# Antibody Fv variants against a RelE/ParE family toxin

The target is a type II toxin-antitoxin system RelE/ParE family toxin from Methylocystaceae.

Target sequence: MRQLVYSGAARRSRGELLEYLTIEMGAEALARPIVSRIEEQCSKLAEPPTILGRPCDDLSPGLRSFPFRGYATFMRYRETTLEIVNILHSRRGPDAIMSANEH

Starting Fv, numbered sequentially along each chain: VH: QVQLVQSGAEVKKPGSSVKVSCKASGYTFTGDFASWVRQAPGQGLEYLGYINSDFDLINYNDKFKGRVTITADKSTSTAYMELSSLRSEDTAVYYCAQHGDFGGGSFLEVWGQGTMVTVSS VL: DVVMTQSPLSLPVTLGQPASISCRSSQSRSDKKANLSFYWFQQRPGQSPRRLIYKASTRDSGVPDRFSGSGSGTDFTLKISRVEAEDVGVYYCMQRVNGQGTFGQGTKLEIK

Predicted starting complex, target first:
């Protein structure tokens, strides 16, 4: 089982998603469970010893993507960690992903 | 660029139902919220509710709860609003509006052309 | 229930002169939450509504800079620095509460 690590960009995207859903639904208590479902999916991606998702080496070496509920998780598997590089709405183009390589 | 195209005008009798469609071009409703708003002739705007079909989120204005049903079809990028037990006071233009992407500028960002529903004997 | 009260309801203006529309929410909120949930819409004759201002003061893309929004808490204002013929229509304030939108009654702007 790999240790799950969120990049700076992924943490910001997660916070933005929580704020967005809080505004849309009218309360953080309603939005929090939705964000938790995405976080649980990220944890499941780290559980098996195998590598999951689609290769996205054309965007960045070693990058992979996994779709979940209208969002795509971009991630990189390492020996002992799974790095969540970003979490983006499926409508966003790949250019937003490239900013995730900082930190 | 997103455009919302609604179904054509309808004339209905009291007690019947109407179902208005709203098709988005250029993307799906997946991960996005869509809303319905109406405007009776010579009157202001009245909010009906929203849907997000990816997270199964639906919220109705309590004034219309029990008579309004909002649905979506992801495969056709189409949202629907059905109003049952129609009364003459339901005569209005019905608008769909899409919430945009992240940030505080999402709510009711893009509007359809409107669908006139006339309820008369 | 939230009530949004606009003033005035009818606004005749001479071309080139400023116009100001006030909106008051019946429900008190922190200034930050109130501003994040506050919008202005324009509806020209025979057209769908168009969003002008979100977050109380941020103009949408393509909205001329003669439009400005301000205010906080329960009191908000839309200003047009120099009214043009194309500005004729009905203006609605709206505040979002519990995921729902609550519109004001509308202000009909017309040229004298």
């Amino acid at each position: 089982m790999r240790q799950l690590v969120y990049s700076g960009a992924a943490r910001r995207s997660r916070g933005e998603l929580l704020e967005y859903l809080t505004i849309e639904m009218g309360a953080e208590a309603l939005a929090r469970p939705i964000v938790s479902r995405i976080e649980e999916q990220c944890s499941k991606l780290a559980e098996p010893p195998t590598i999951l998702g689609r290769p996205c080496d054309d965007l960045s070496p070693g990058l992979r993507s996994f779709p979940f509920r209208g969002y795509a998780t971009f991630m990189r598997y390492r020996e002992t960690t799974l790095e969540i590089v970003n979490i983006l709405h499926s409508r966003r183009g790949p250019d937003a992903i490239m900013s995730a390589n900082e930190h | 660029q997103v455009q919302l195209v609604q179904s054509g005008a309808e004339v209905k009798k009291p007690g019947s139902s109407v179902k208005v469609s709203c098709k988005a071009s250029g993307y799906t409703f997946t991960g996005d919220f869509a809303s319905w708003v109406r405007q009776a002739p010579g009157q202001g705007l009245e909010y009906l509710g929203y849907i997000n079909s990816d997270f199964d989120l639906i919220n109705y204005n309590d004034k219309f709860k029990g008579r309004v049903t909002i649905t979506a079809d992801k495969s056709t990028s189409t949202a629907y609003m059905e109003l049952s037990s129609l009364r003459s006071e339901d005569t209005a233009v019905y608008y769909c509006a899409q919430h945009g992407d992240f940030g505080g500028g999402s709510f009711l960002e893009v509007w359809g052309q409107g669908t006139m529903v006339t309820v008369s004997s | 229930d939230v009530v949004m009260t606009q003033s005035p309801l009818s606004l005749p203006v001479t071309l080139g002169q400023p116009a100001s529309i006030s909106c008051r929410s019946s429900q008190s909120r922190s200034d930050k939450k109130a501003n994040l949930s506050f919008y202005w819409f324009q509806q020209r004759p025979g057209q769908s509504p168009r969003r002008l201002i979100y977050k109380a003061s941020t103009r949408d893309s393509g909205v001329p800079d003669r439009f400005s929004g301000s205010g906080s808490g329960t009191d908000f204002t839309l200003k047009i620095s120099r009214v043009e013929a194309e500005d004729v229509g009905v203006y609605y304030c709206m505040q979002r509460v519990n995921g729902q939108g609550t519109f004001g009654q509308g202000t009909k702007l017309e040229i004298k």

Nothing here has been assayed: all structures and effects on binding are computed predictions.

## Heavy CDR1 and CDR3 near target H89 and Y20

The heavy D32Y design is predicted to bind about as well as the starting design, which remains the current lead. Aspartate hydrogen-bonds to target H89 and forms a salt bridge with target R91, whereas tyrosine simply rests against H89. Ring packing may make up for the lost polar contacts.

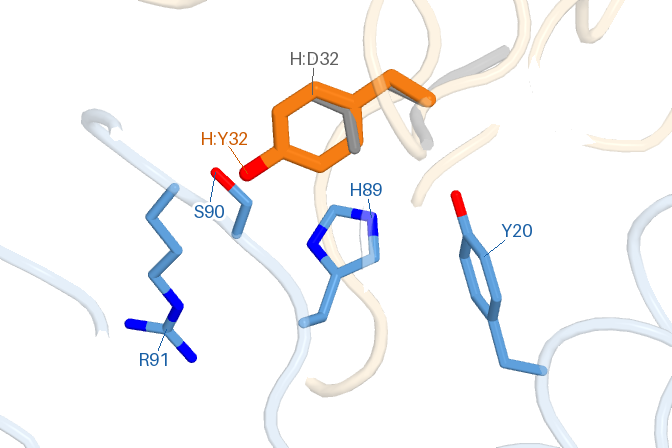
Heavy D32Y, with the old side chain in gray, the new one in orange, and target Y20, H89, S90 and R91 in blue. Here and below, any dashes link polar atoms that lie close in one sampled model; the description keeps to bonds found in a majority of the models.

With heavy G100A in place, the Fv is expected to bind worse than the current lead. The glycine only grazes target Y20 and R91. The loop may have little room for a methyl group, but the variant cannot be placed reliably, so its contacts offer no explanation.

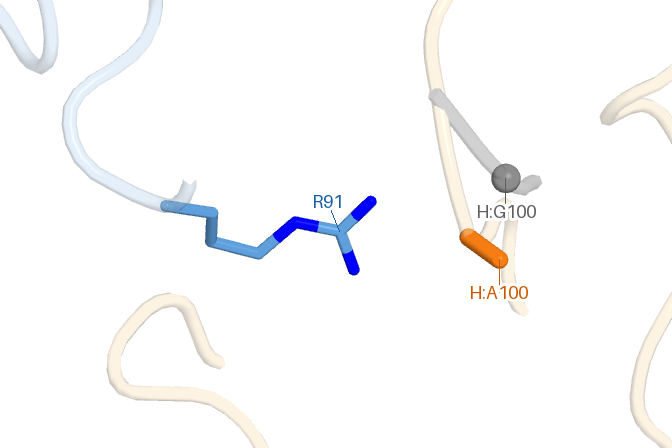
Heavy G100A laid onto the earlier design's pose, near target R91.

Relative to the current lead, heavy F102P greatly strengthens the predicted association and is carried forward. Phenylalanine lies against target E16, L17, Y20, Y71 and H89, while proline keeps only Y20 and H89. The smaller footprint does not explain the gain; proline's restricted backbone may hold CDR3 in a favorable shape.

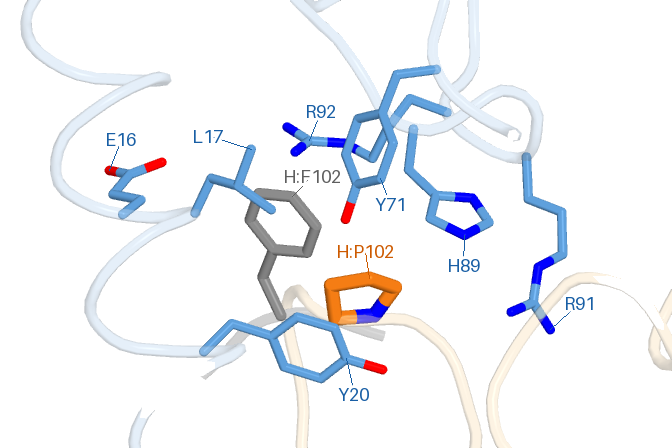
Heavy F102P among target E16, L17, Y20, Y71 and H89.

## Both chains around target E24

Heavy S106G disfavors binding in the prediction and is set aside. Serine sits against target Y20 and hydrogen-bonds to target E24, but glycine scarcely reaches either. In this lead, removing the hydroxyl probably costs the carboxylate a useful partner.

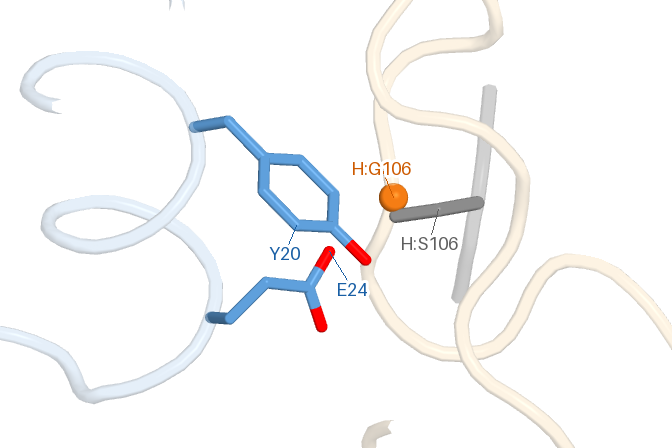
Heavy S106G beside target Y20 and E24.

The computed effect of light R96K is to leave binding about as it is, so arginine stays. Both residues pack against target E24, form a salt bridge with it and hydrogen-bond to its backbone. Lysine also bonds to the backbone of target I23. Either long, positive side chain appears to suit this acidic spot.

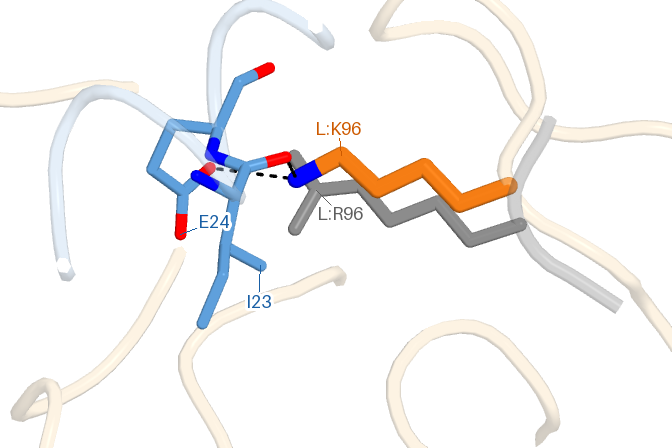
Light R96K beside target I23 and E24.

The heavy F33K design is predicted to be a far weaker binder than the current lead. Phenylalanine covers Y20, L21 and E24 on a target helix. Lysine, in a shifted pose, instead hydrogen-bonds to target H89 and brings its positive charge close to target R91. Lost aromatic packing and charge repulsion probably outweigh the contacts gained elsewhere.

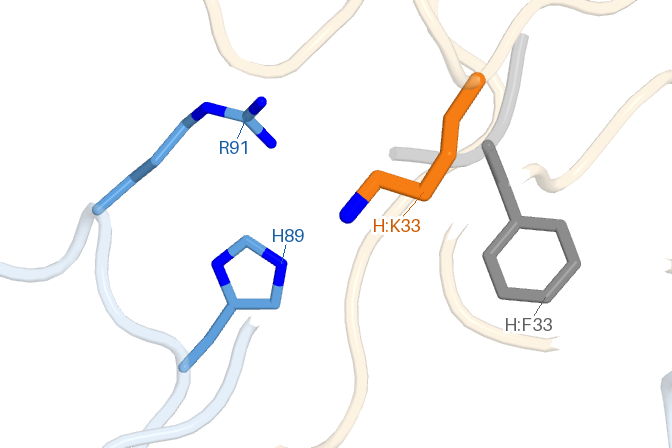
Heavy F33K near target H89 and R91, with the old binder laid onto the new pose.

## Heavy CDR2 and CDR1 around target M25 and I34

With heavy L57I, modelled binding is worse, and leucine is retained. Leucine contacts target M25, and the branched isoleucine reaches target I34 as well. Elsewhere, heavy Y50 and G100 gain hydrogen bonds while heavy S106 loses its bond to target E24. These mixed changes do not clearly explain the decline.

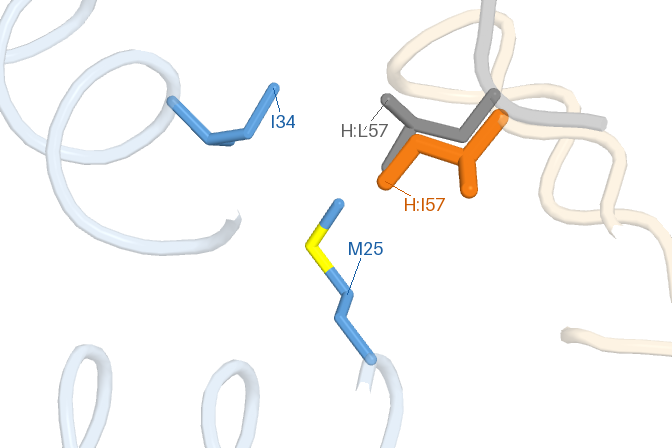
Heavy L57I beside target M25 and I34.

Compared with the current lead, heavy Y50W weakens the predicted association. Tyrosine brushes target E24 and M25, tryptophan brushes only E24, and heavy L57 gains contact with target I34. The larger ring may be awkward to accommodate, although the contacts show no clear cause.

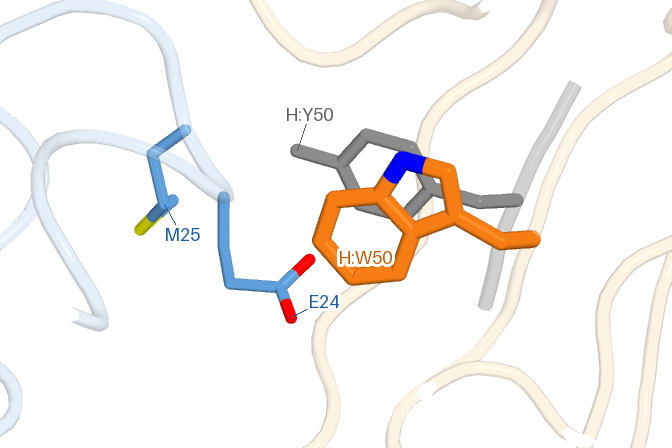
Heavy Y50W near target E24 and M25.

Heavy F55W has a roughly neutral influence on computed binding and is not kept. Phenylalanine nestles among target I34, I38, R69 and Y71, with a backbone hydrogen bond to target R37. Tryptophan loses that bond but extends the packing to target R37 and F68. Meanwhile light K33 gains a salt bridge to target E28 and light R96 loses its own to target E24, so gains and losses may cancel.

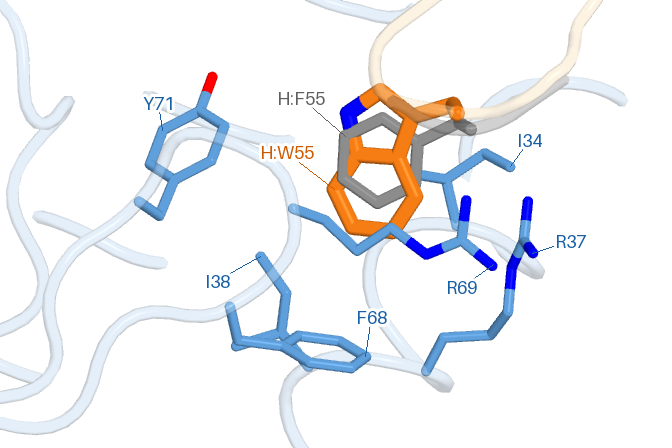
Heavy F55W among target I34, R37, I38, F68, R69 and Y71.

The predicted effect of heavy F33Q is to weaken binding sharply. It removes the ring that covers target Y20, L21 and E24, and the variant's position on the target is too uncertain to assign new contacts. Since neutral glutamine and charged lysine both fare badly, loss of the hydrophobic ring is the likely common cause.

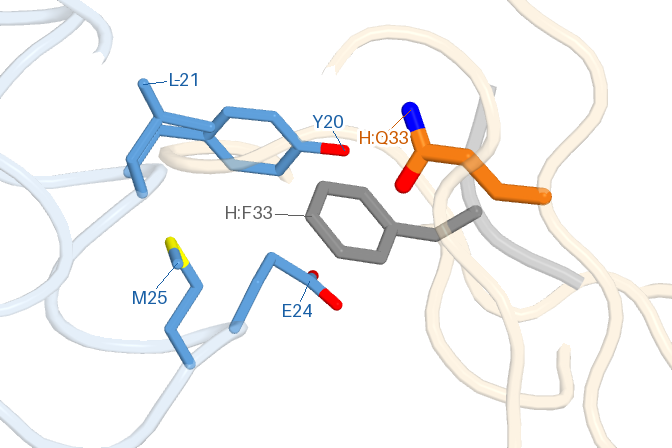
Heavy F33Q laid onto the earlier design's pose, with target Y20, L21, E24 and M25.

## The flanks of heavy CDR3

The heavy F107G design is predicted to be a stronger binder and becomes the current lead, together with heavy F102P. Phenylalanine makes only glancing contact with target E24, whereas the glycine backbone hydrogen-bonds to it. Heavy S106 gives up its bond to that glutamate, but the backbones of heavy H99 and G100 gain bonds to target R91 and Y20, respectively. Removing the bulky ring plausibly lets the main chain settle against the target.

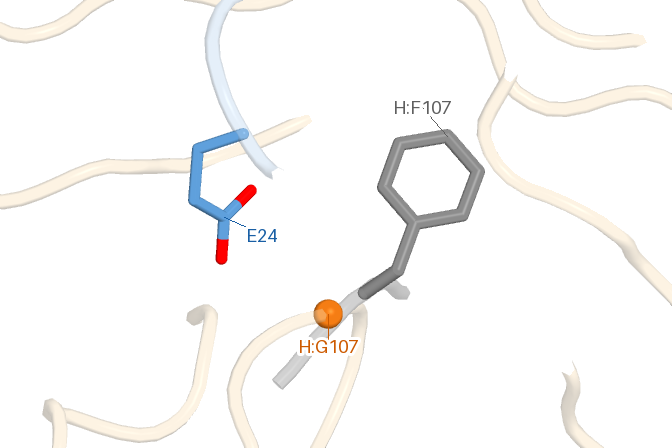
Heavy F107G beside target E24.

With heavy H99L in place, the Fv is expected to bind less well. Histidine touches and hydrogen-bonds to target E24, and its backbone bonds to target R91. Leucine hardly meets E24, and heavy G100, D101 and S106 also lose contacts. A purely nonpolar side chain seems poorly suited beside the carboxylate.

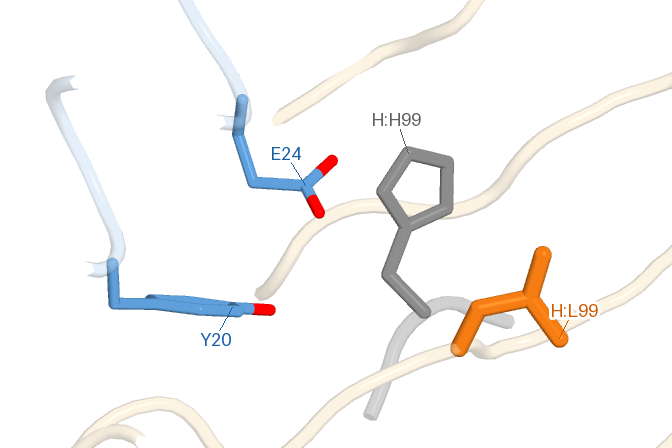
Heavy H99L near target Y20 and E24.

## Contacts with target R69, E24 and H89

Relative to the current lead, heavy F55Y greatly weakens the modelled association. Phenylalanine contacts target I34, I38, R69 and Y71. Tyrosine gains a hydrogen bond to the R69 backbone but loses I38 and Y71. Because the larger tryptophan is tolerated in an earlier lead, the likelier problem is a hydroxyl in a largely hydrophobic pocket, rather than size.

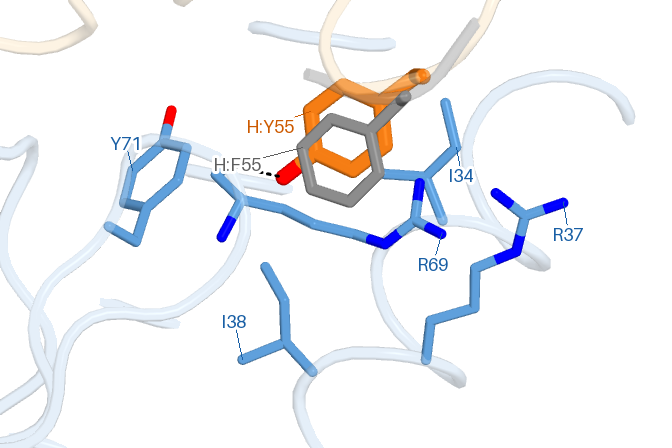
Heavy F55Y among target I34, R37, I38, R69 and Y71.

Light R96K, now alongside heavy F107G, again has little influence on predicted binding and is not adopted. Lysine preserves arginine's salt bridge to target E24 and the hydrogen bond to its backbone, and adds some packing there. The shared charge again seems more important than shape.

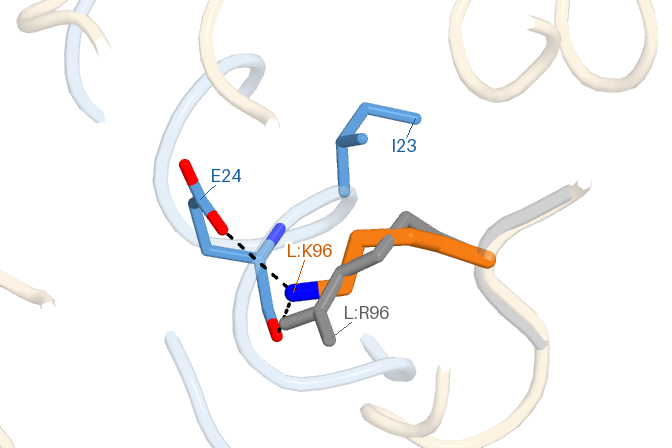
Light R96K with target I23 and E24.

The computed effect of heavy D32S is to weaken binding. Aspartate leans on and hydrogen-bonds to target H89, while the shorter serine only skims target Y20, H89 and R91. The tolerated tyrosine keeps contact with H89, which suggests that reaching this histidine matters more than carrying a negative charge.

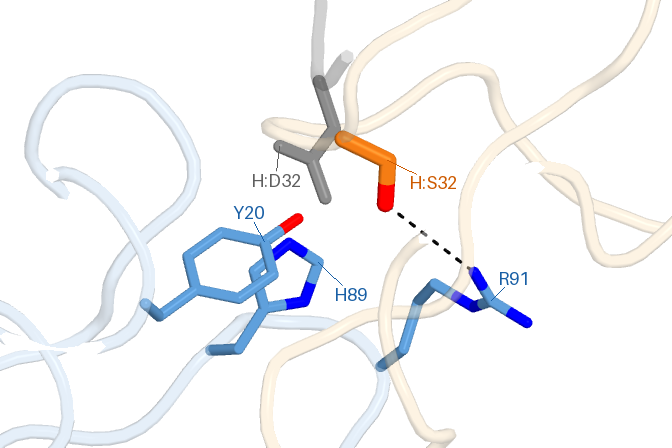
Heavy D32S near target Y20, H89 and R91.

## Heavy CDR3 along the target helix

The heavy H99K design is predicted to bind much like the current lead, which stands. Lysine trades histidine's bonds to target E24 and R91 for packing against target Y20. The pose shifts, and heavy D32 moves from target H89 to Y20. This alternative arrangement may compensate in a way that the leucine variant does not.

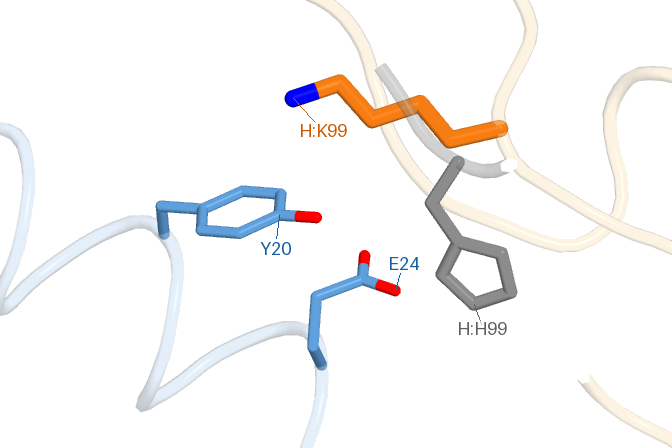
Heavy H99K near target Y20 and E24.

With heavy S106G added to the current lead, the Fv is expected to bind better, and the mutation is kept. Serine rests against target Y20 and E24, and glycine has little contact with either, but heavy P102 gains packing with target Y71 and light R96 with target E24. Context probably explains the reversal from the earlier result. Heavy G107 now bonds to target E24 and the serine no longer does, so removing its side chain may cost little and let the loop fit better.

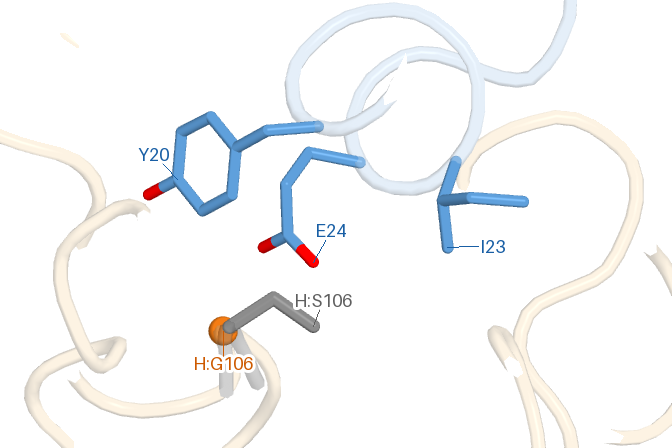
Heavy S106G beside target Y20, I23 and E24.

Against this lead, heavy G100A weakens the predicted association and is dropped. The glycine backbone hydrogen-bonds to target Y20, whereas alanine merely grazes target R91. The pose shifts, breaking the bonds from heavy D32 to target H89 and from heavy H99 to target E24. Alanine fares worse in both backgrounds, suggesting that the loop needs glycine's small size or backbone freedom.

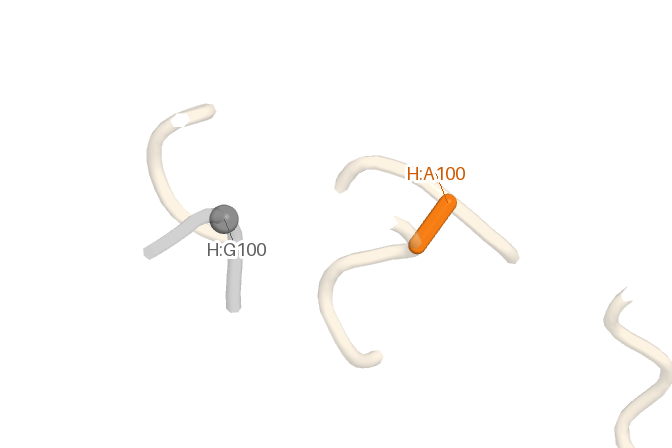
Heavy G100A with the old binder laid onto the new pose and no target residue close enough to draw.

## The whole interface

The best design combines heavy F102P+S106G+F107G and is predicted to bind far better than the start.

Its sequence: VH: QVQLVQSGAEVKKPGSSVKVSCKASGYTFTGDFASWVRQAPGQGLEYLGYINSDFDLINYNDKFKGRVTITADKSTSTAYMELSSLRSEDTAVYYCAQHGDPGGGGGLEVWGQGTMVTVSS VL: DVVMTQSPLSLPVTLGQPASISCRSSQSRSDKKANLSFYWFQQRPGQSPRRLIYKASTRDSGVPDRFSGSGSGTDFTLKISRVEAEDVGVYYCMQRVNGQGTFGQGTKLEIK

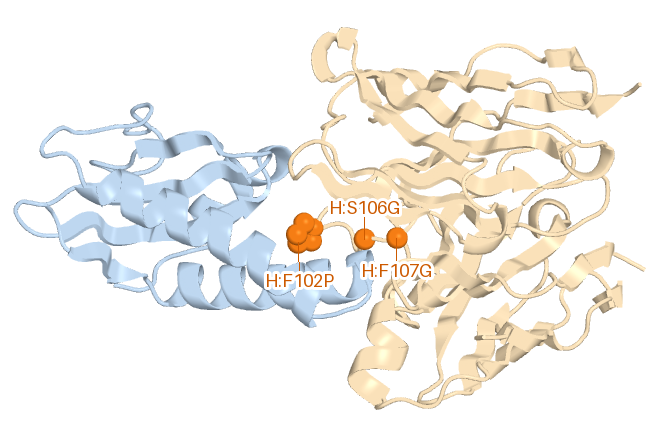
The final complex, with the target in pale blue, the binder in pale orange and the side chains that differ from the start as orange spheres.

The predictions favor two hydrophobic aromatic anchors: heavy F33 against target Y20, L21, E24 and M25, and heavy F55 among target I34, I38, R69 and Y71. Tryptophan is tolerated at heavy 55, but tyrosine there, or lysine or glutamine at heavy 33, brings the largest predicted losses. Nearby, leucine is preferred to isoleucine at heavy 57, and tyrosine to tryptophan at heavy 50.

Target E24 is best served by polar partners: a positive side chain at light 96, the backbone of heavy G107, and histidine at heavy 99, where lysine is tolerated and leucine is not. Heavy 32 appears to need enough length to reach target H89.

In heavy CDR3, the predictions favor proline at 102 and glycine at 100 and 107, with glycine at 106 helping only in the design that already has G107. Loop shape seems to count for more here than additional side-chain contact.